# Side-chain replacements in a helical minibinder against ribosomal protein uL23

A binder for this site has to satisfy two kinds of surface at once. One is rich in aromatic and aliphatic side chains that favor burial, while the other carries lysines and arginines that need water or a countercharge. The target is large ribosomal subunit protein uL23 from the Patescibacteria group, possibly a single domain of it, and the binder is a 93-residue protein with three helices. All structures and binding effects described here are computed, and none should be taken as an experimental result.

Target sequence: MKENADINSYNVLIEPWVTEKAHEKMSMNKYIFRVGDNSVKNSIKKAIEKLYNVSVIKVNIVNIPKKKRVSGRHIGWKAGYKKAIVTLKEGNKIELFKGV

Starting binder sequence: SEREEALRRLLRDFERELEEVAERNPSPETRGELRRIRERYRRMLDRILERFAEQGVSPQQLMRVKFFIQNQMFILLDRALDELDEALEEESQ

Folding the sequences together gives this model.
């Protein structure tokens, strides 16, 4: 039991697809996706489940507003977008090359 | 697997380079530098995926991989741009 917990901790540190900062700030079973402006939770859940063959238990949508930016005499805009924080069932992870 | 490790290394190197550029000497022109880094890493990803295609990875699987990695790159770039904006606000004080 202790040996299995150590192995799981080691695997988490070596195999996350998300960067170390994302790992520190998020659970290993959570992923962030940019999604379309018309997306709803249920459609996002179904798409991720079908695309990556995982079980999604929760989807949180965050609207990121556009942001005015100034660079010297120039004014620009960071475009807004919608992101989804997708929580997978415990033990699930996105595997890109399963069976290949 | 060797393919997954190559992709993890790509993202790790991308994140490291974004952080170094955003923190070392921030200026408004740094935004363009960060975006150019992502475009370079997108081209590197394309070359990696071409190798996977030569190794027999199906077009459908390549598309799934490309979508996933490009999504991760977007998240990393967005974070780096936010950190840069915060650093620039601090210098203006």
């Amino acid at each position: 039991m202790k040996e299995n917990a150590d192995i799981n901790s080691y695997n988490v540190l070596i195999e996350p697809w998300v960067t170390e900062k994302a790992h520190e700030k998020m659970s290993m079973n959570k992923y962030i996706f940019r999604v379309g402006d018309n997306s709803v939770k249920n459609s996002i859940k179904k798409a991720i489940e079908k695309l990556y063959n995982v079980s999604v238990i929760k989807v949180n949508i965050v609207n990121i507003p556009k942001k005015k930016r100034v660079s010297g005499r120039h004014i620009g805009w960071k475009a807004g977008y919608k992101k989804a924080i997708v929580t997978l069932k415990e033990g699930n992870k996105i595997e890109l090359f399963k069976g290949v | 697997s060797e393919r997954e490790e190559a992709l993890r290394r790509l993202l790790r190197d991308f994140e490291r380079e974004l952080e170094e550029v955003a923190e070392r000497n921030p200026s408004p022109e740094t935004r363009g530098e960060l975006r150019r880094i992502r475009e370079r890493y997108r081209r590197m990803l394309d070359r990696i995926l071409e190798r996977f295609a030569e190794q027999g990875v199906s077009p459908q699987q390549l598309m799934r991989v490309k979508f996933f990695i490009q999504n991760q790159m977007f998240i990393l770039l967005d974070r780096a741009l936010d950190e840069l904006d915060e650093a620039l606000e601090e210098e203006s004080q």

Each design is made from the incumbent, the best design so far, and compared with it. Replacements are always in the binder.

## The aromatic patch and the strand surface

The first design combines Arg8 to Asp in helix 1 with Gln61 to Phe and Phe68 to Val in helix 3. Predicted binding is greatly reduced. In the incumbent, Phe68 lies among target Trp17, Tyr31, Phe33, Tyr52, Ile94 and Leu96, a cluster that valine is probably too small to fill. Arg8 and Gln61 hydrogen-bond to the backbone of target Glu15 and Leu96, respectively, and neither new side chain can donate such a bond. The variant has no reliable pose, so these explanations are inferred from the old contacts.

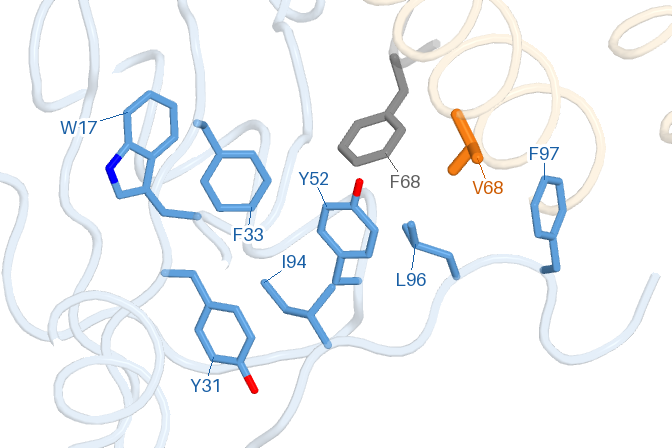
Phe68 to Val among target Trp17, Tyr31, Phe33 and Tyr52, with the old side chain gray, the new one orange and target residues blue. Only one of the repeated predictions is pictured each time, with dashes for its possible hydrogen bonds; some don't hold up in repeat predictions, and the text doesn't count them.

Phe74 to Tyr, Arg79 to Ala and Leu81 to Glu, all in helix 3, are together predicted to be deleterious. Phe74 rests against target Arg34 and Tyr81, where an added hydroxyl may lack a partner. Arg79 only grazes the target and Leu81 makes no lasting contact. With the variant's placement uncertain, no single cause emerges.

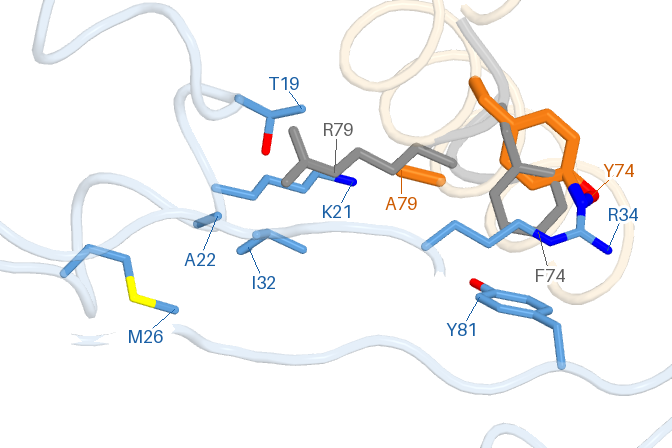
Phe74 to Tyr and Arg79 to Ala, with target Lys21, Ile32, Arg34 and Tyr81.

With Pro28 to Tyr in helix 2, and Ile75 to Val and Asp78 to Val in helix 3, the modelled interaction gets much weaker. Asp78 forms a salt bridge with target Lys78 and a hydrogen bond to target Tyr81, and valine can supply neither. Shortening Ile75 may loosen its packing on target Ile32, while tyrosine adds bulk where Pro28 meets target Ser71. No dependable pose is found.

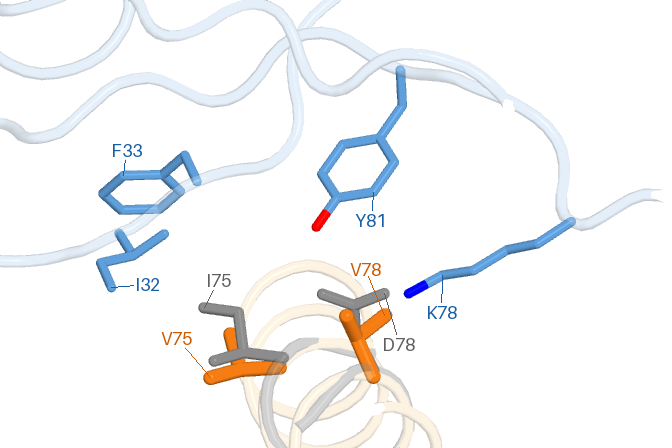
Ile75 to Val and Asp78 to Val, superposed on the incumbent's pose beside target Ile32, Lys78 and Tyr81.

Pairing Arg8 to Ile in helix 1 with Asp82 to Asn in helix 3 has a negative predicted effect. Isoleucine cannot reproduce the hydrogen bond from Arg8 to the backbone of target Glu15. Asparagine keeps the shape of Asp82 but lacks the charge that pairs with target Lys78. Either loss could explain why the binder no longer docks convincingly.

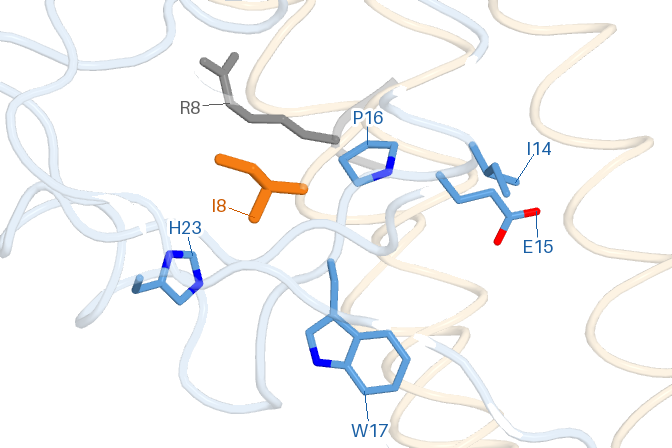
Arg8 to Ile near target Glu15, Pro16 and Trp17.

## Around target Trp17 and the Phe97 loop

A design with Leu7 to Gln and Glu15 to Asp, both in helix 1, is predicted to bind far more weakly. Leu7 sits against target Trp17 and Phe97, where a polar amide would give up water for little return. Binder Glu15 has no stable contact, although aspartate could weaken the helix. The pose is unresolved, and the leucine replacement is only the likelier cause.

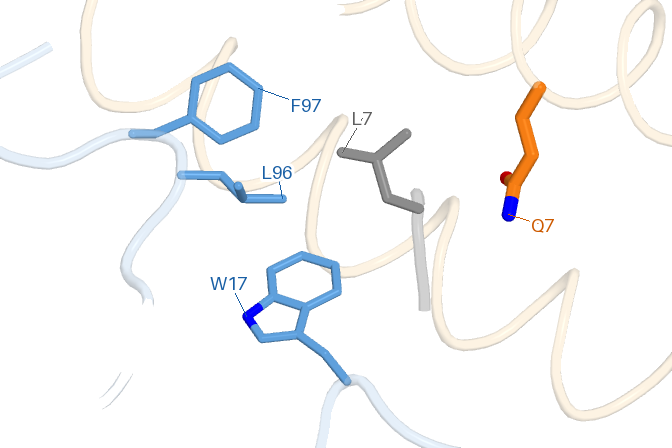
Leu7 to Gln, overlaid on the incumbent's pose with target Trp17, Leu96 and Phe97.

Helix 3 next receives Gln61 to Tyr, Arg64 to Leu and Asp78 to Ala, and the predicted effect is strongly negative. Gln61 and Arg64 hydrogen-bond to the backbone of target Leu96 and Leu51, and Asp78 engages target Lys78 and Tyr81. Polar contacts demand a particular geometry, so removing them along the helix may explain why it finds no definite position.

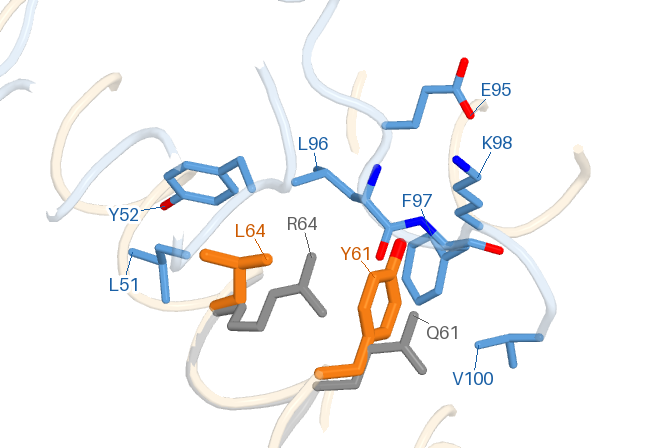
Gln61 to Tyr and Arg64 to Leu, laid onto the incumbent's pose near target Leu51, Tyr52, Leu96 and Phe97.

For Glu4 to Lys in helix 1 with Phe52 to Glu in helix 2, predicted binding is reduced. Both original residues touch target Phe97, and Glu4 also lies against target Trp17. Lysine retains an aliphatic stem, but glutamate at position 52 puts a charge where one ring met another. That mismatch is plausible, though the complex is too uncertain to confirm it.

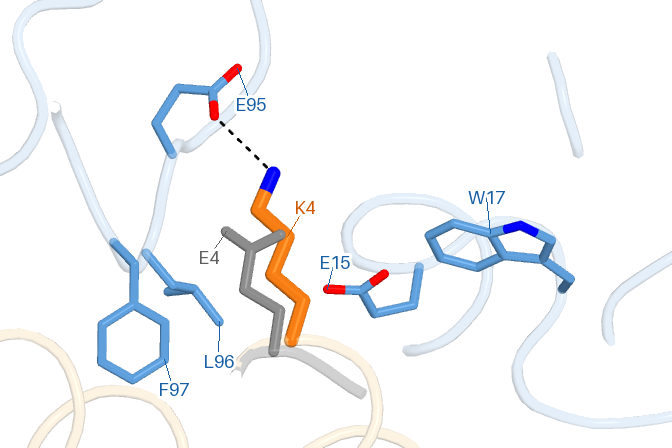
Glu4 to Lys beside target Trp17, Glu95 and Phe97.

## The strand backbone and the interface rim

Arg3 to Tyr in helix 1 and Asn71 to Glu in helix 3 are jointly predicted to be highly deleterious. Asn71 hydrogen-bonds to the backbone of target Ile32 and Arg34 while lying against Phe33. Its amide can both donate and accept, whereas glutamate is longer, charged and only an acceptor. This seems more disruptive than changing the contact between Arg3 and target Phe97, but no trustworthy pose is available.

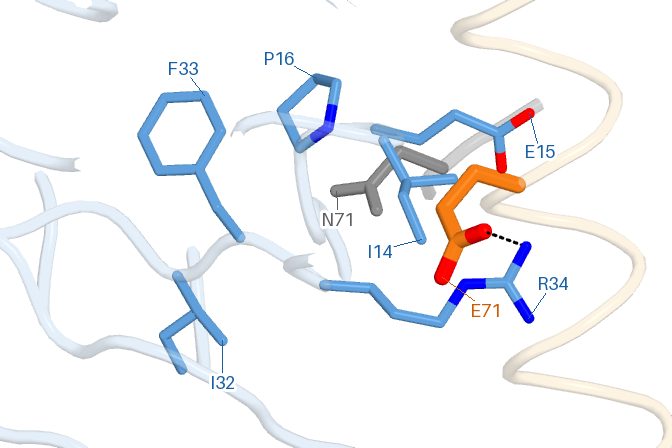
Asn71 to Glu next to target Ile32, Phe33 and Arg34.

The modelled interaction gets weaker with Glu4 to Ala in helix 1 and Arg79 to Glu in helix 3. Alanine offers less surface to target Trp17 and Phe97. Arg79 only brushes target Thr19, Lys21 and Ile32, and an acid might even be expected to suit the lysine. The variant docks ambiguously, and the old contacts explain little.

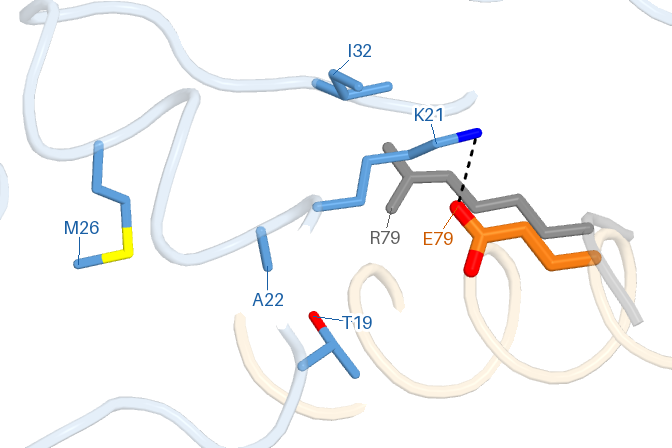
Arg79 to Glu near target Thr19, Lys21 and Ile32.

Arg3 to Ile in helix 1, combined with Ile69 to Glu in helix 3, gives a design predicted to bind more weakly. Isoleucine could in principle cover target Phe97 as the stem of Arg3 does. Glutamate, however, is a poor substitute for Ile69 against the indole of target Trp17, which may be why no clear binding mode appears.

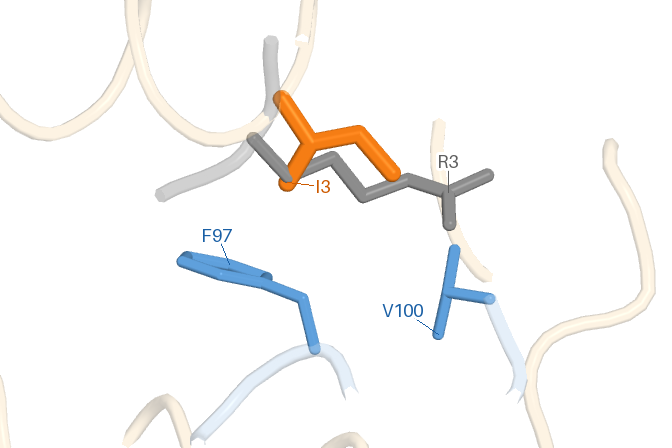
Arg3 to Ile with target Phe97 and Val100.

When Glu4 to Trp in helix 1 accompanies Arg79 to Tyr in helix 3, predicted binding is sharply reduced. Glu4 borders target Trp17 and Phe97, and Arg79 is peripheral. Aromatic neighbors evidently do not guarantee that added rings will help. The pose is unreliable, so crowding cannot be distinguished from other causes.

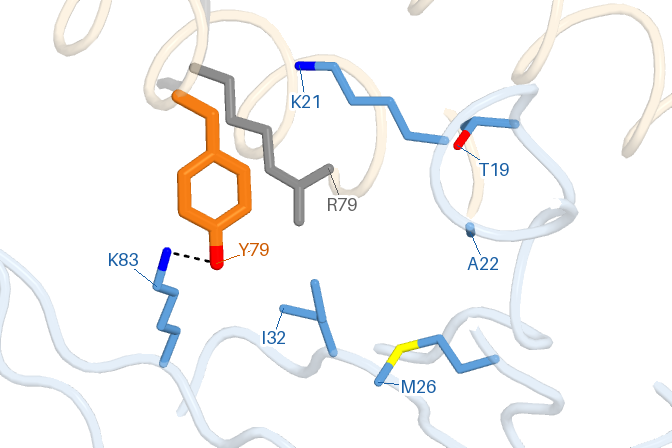
Arg79 to Tyr beside target Thr19, Lys21, Ile32 and Lys83.

The predicted effect of Glu4 to His in helix 1 plus Leu76 to Val in helix 3 is negative. Histidine changes the shape and charge presented to target Trp17 and Phe97. Leu76 has no persistent target contact, but β-branched valine is less suited to a helix. Both explanations are tentative, since the binder is not placed with confidence.

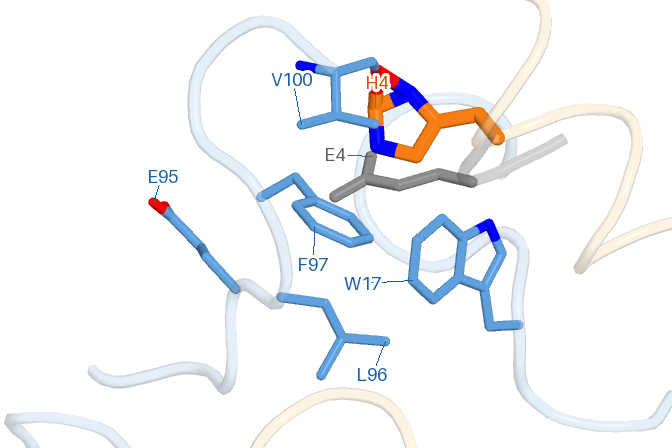
Glu4 to His near target Trp17, Leu96 and Phe97.

Three helix 1 replacements, Arg3 to Ile, Arg8 to Tyr and Glu19 to Asp, are predicted to be deleterious as a set. Tyrosine might stack on target Trp17 but is unlikely to copy the bond from Arg8 to the target backbone. Arg3 touches target Phe97, while Glu19 has no regular partner. The docking is again indeterminate, leaving the contributions unknown.

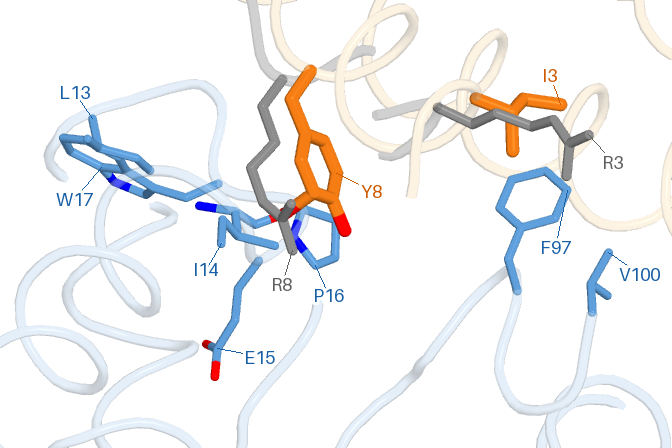
Arg8 to Tyr and Arg3 to Ile, with target Glu15, Trp17 and Phe97.

## Along helix 3 and the basic surface

A helix 3 design carrying Gln72 to Lys, Leu76 to Tyr and Leu81 to Val is predicted to bind more weakly. Gln72 skims target Trp17, Val18 and Ile32, a nonpolar setting that may disfavor a charge. Neither leucine contacts the target consistently, and the variant's orientation is unsettled, so the contacts give no firm explanation.

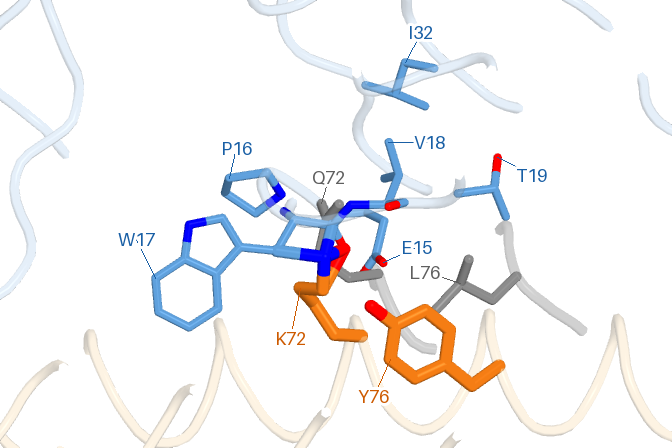
Gln72 to Lys and Leu76 to Tyr near target Trp17, Val18 and Ile32.

Leu11 to His in helix 1, with Asp78 to Leu and Glu83 to Trp in helix 3, makes the modelled interaction much weaker. Leu11 hardly reaches target Trp17, but Asp78 and Glu83 form salt bridges with target Lys78 and Lys21. The uncharged replacements cannot do so, and no credible pose results. Valine, alanine and leucine at position 78 all accompany large predicted losses, suggesting that the carboxylate matters, although it is never replaced alone.

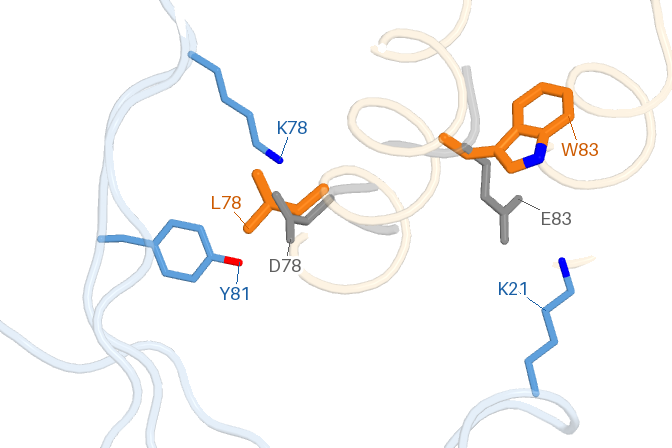
Asp78 to Leu and Glu83 to Trp, superposed on the incumbent's pose with target Lys21, Lys78 and Tyr81.

For Val65 to Tyr and Glu83 to Gln, both in helix 3, the predicted effect is markedly negative. Val65 fits against target Leu96 and Phe97, where tyrosine may be too large. Glutamine gives up the charge that pairs Glu83 with target Lys21. The modelled complex is too ill-defined to separate these effects.

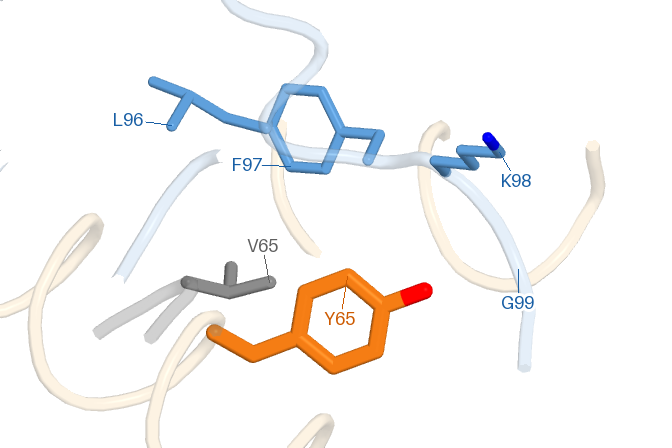
Val65 to Tyr against target Leu96, Phe97 and Lys98.

With Arg31 to Trp in helix 2 and Ile75 to Phe in helix 3, the binder is predicted to bind far more tightly. Arg31 lies against target Arg69, placing like charges together. Tryptophan keeps that contact without the repulsion and also reaches target Lys78. Ile75 packs only against target Ile32, whereas phenylalanine extends to Phe33, Arg34, Tyr81 and Lys83 as well. Charge relief and broader packing probably both contribute, but neither is isolated.

The binder also shifts. Its Arg64 and Phe67 now meet target Tyr52, and Asp78 gains a backbone hydrogen bond with target Lys78. Arg8 loses its bond to target Glu15, and Val57 and Gln61 leave target Phe97. This design becomes the incumbent, and both replacements are carried forward.

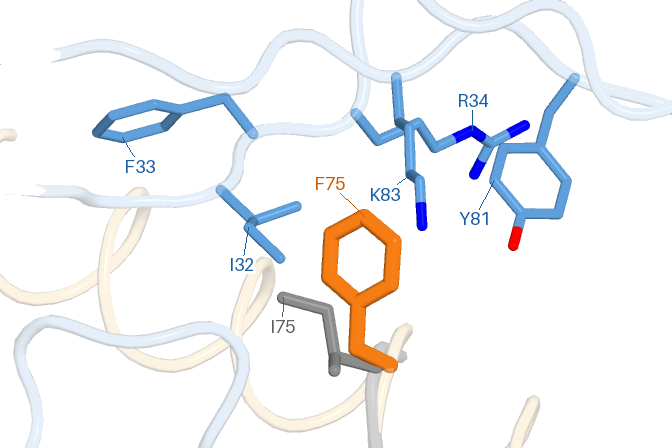
Ile75 to Phe among target Ile32, Phe33, Arg34, Tyr81 and Lys83.

## The central strand and its flanks

Adding Arg12 to Val in helix 1 and Asn71 to Phe in helix 3 is predicted to be strongly deleterious. Arg12 makes only glancing contact with target Val18. Phenylalanine cannot make the hydrogen bonds of Asn71 to the backbone of target Ile32 and Arg34, and the pose becomes uncertain. Together with the earlier glutamate variant, this suggests a need for a small amide here. The incumbent is unchanged.

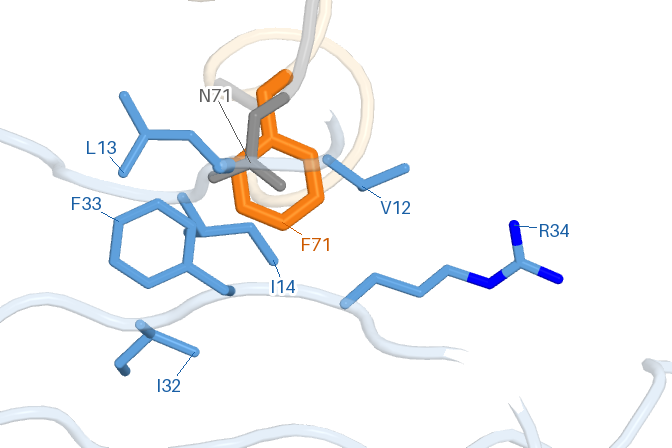
Asn71 to Phe beside target Ile32, Phe33 and Arg34.

With Phe52 to Trp in helix 2, and Gln72 to Met and Leu81 to Glu in helix 3, predicted binding is improved. Phe52 has no steady contact in the shifted pose, but the larger tryptophan reaches target Phe97 and Val100. Methionine settles against target Trp17, which Gln72 only grazes. Glu81 keeps the leucine's packing on target Lys78 and adds salt bridges to that lysine and target Arg69. Target Ser71 also gains contact with binder Trp31 and a backbone hydrogen bond with Pro26.

Each replacement suits its surroundings, though their shares are unknown. Leu81 to Glu also appears in an earlier, weaker-binding prediction, so its value may depend on the pose or on the accompanying replacements. All three are retained.

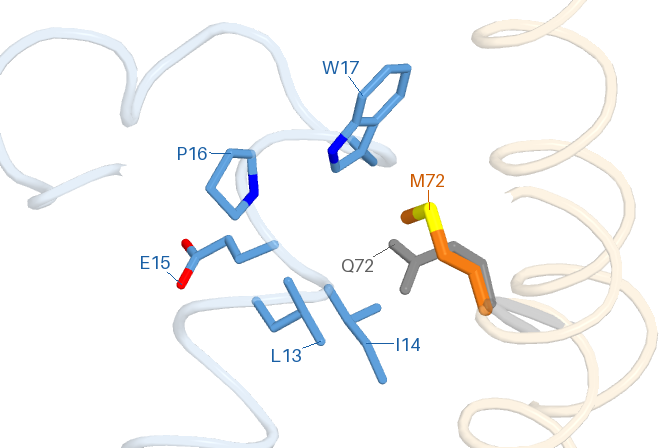
Gln72 to Met near target Ile14, Pro16 and Trp17.

## The resulting interface

This last design is the best overall. It carries Trp31, Trp52, Met72, Phe75 and Glu81, has a confidently modelled interface, and is predicted to bind far more tightly than the starting binder.

Final binder sequence: SEREEALRRLLRDFERELEEVAERNPSPETWGELRRIRERYRRMLDRILERWAEQGVSPQQLMRVKFFIQNMMFFLLDRAEDELDEALEEESQ

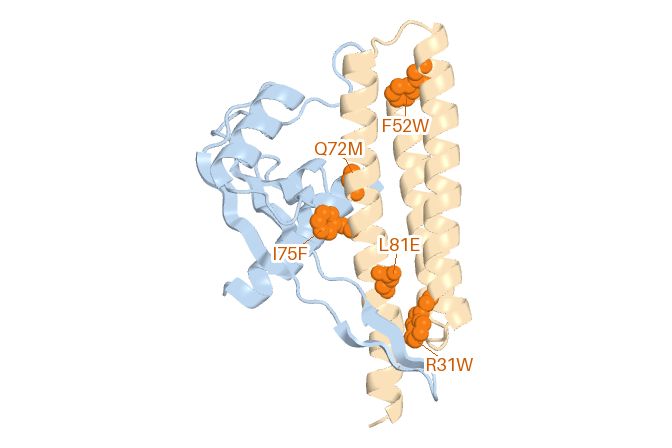
The final complex, with the target pale blue, the binder pale orange and side chains that differ from the start shown as orange spheres.

The predictions favor an interface built on helix 3, although every inference rests on combined replacements. Binder positions 67, 68, 74 and 75 suit aromatic side chains, with Phe68 in the cluster around target Trp17, Tyr31 and Phe33, and Phe75 spanning target Ile32, Arg34 and Tyr81. Between them, position 71 favors asparagine to pair with the strand backbone, while Arg64 bonds to the backbone of target Leu51. Nonpolar side chains at positions 7, 52 and 72 cover target Phe97, Val100 and Trp17.

On the basic surface, the predictions favor acids at binder positions 78, 81, 82 and 85, facing target Lys67, Arg69 and Lys78, and a neutral aromatic residue at position 31. They argue against placing a positive charge at that position, shrinking Phe68, enlarging Val65, introducing polar groups at positions 7, 52 or 69, and trading Asn71 or Asp78 for hydrophobic bulk.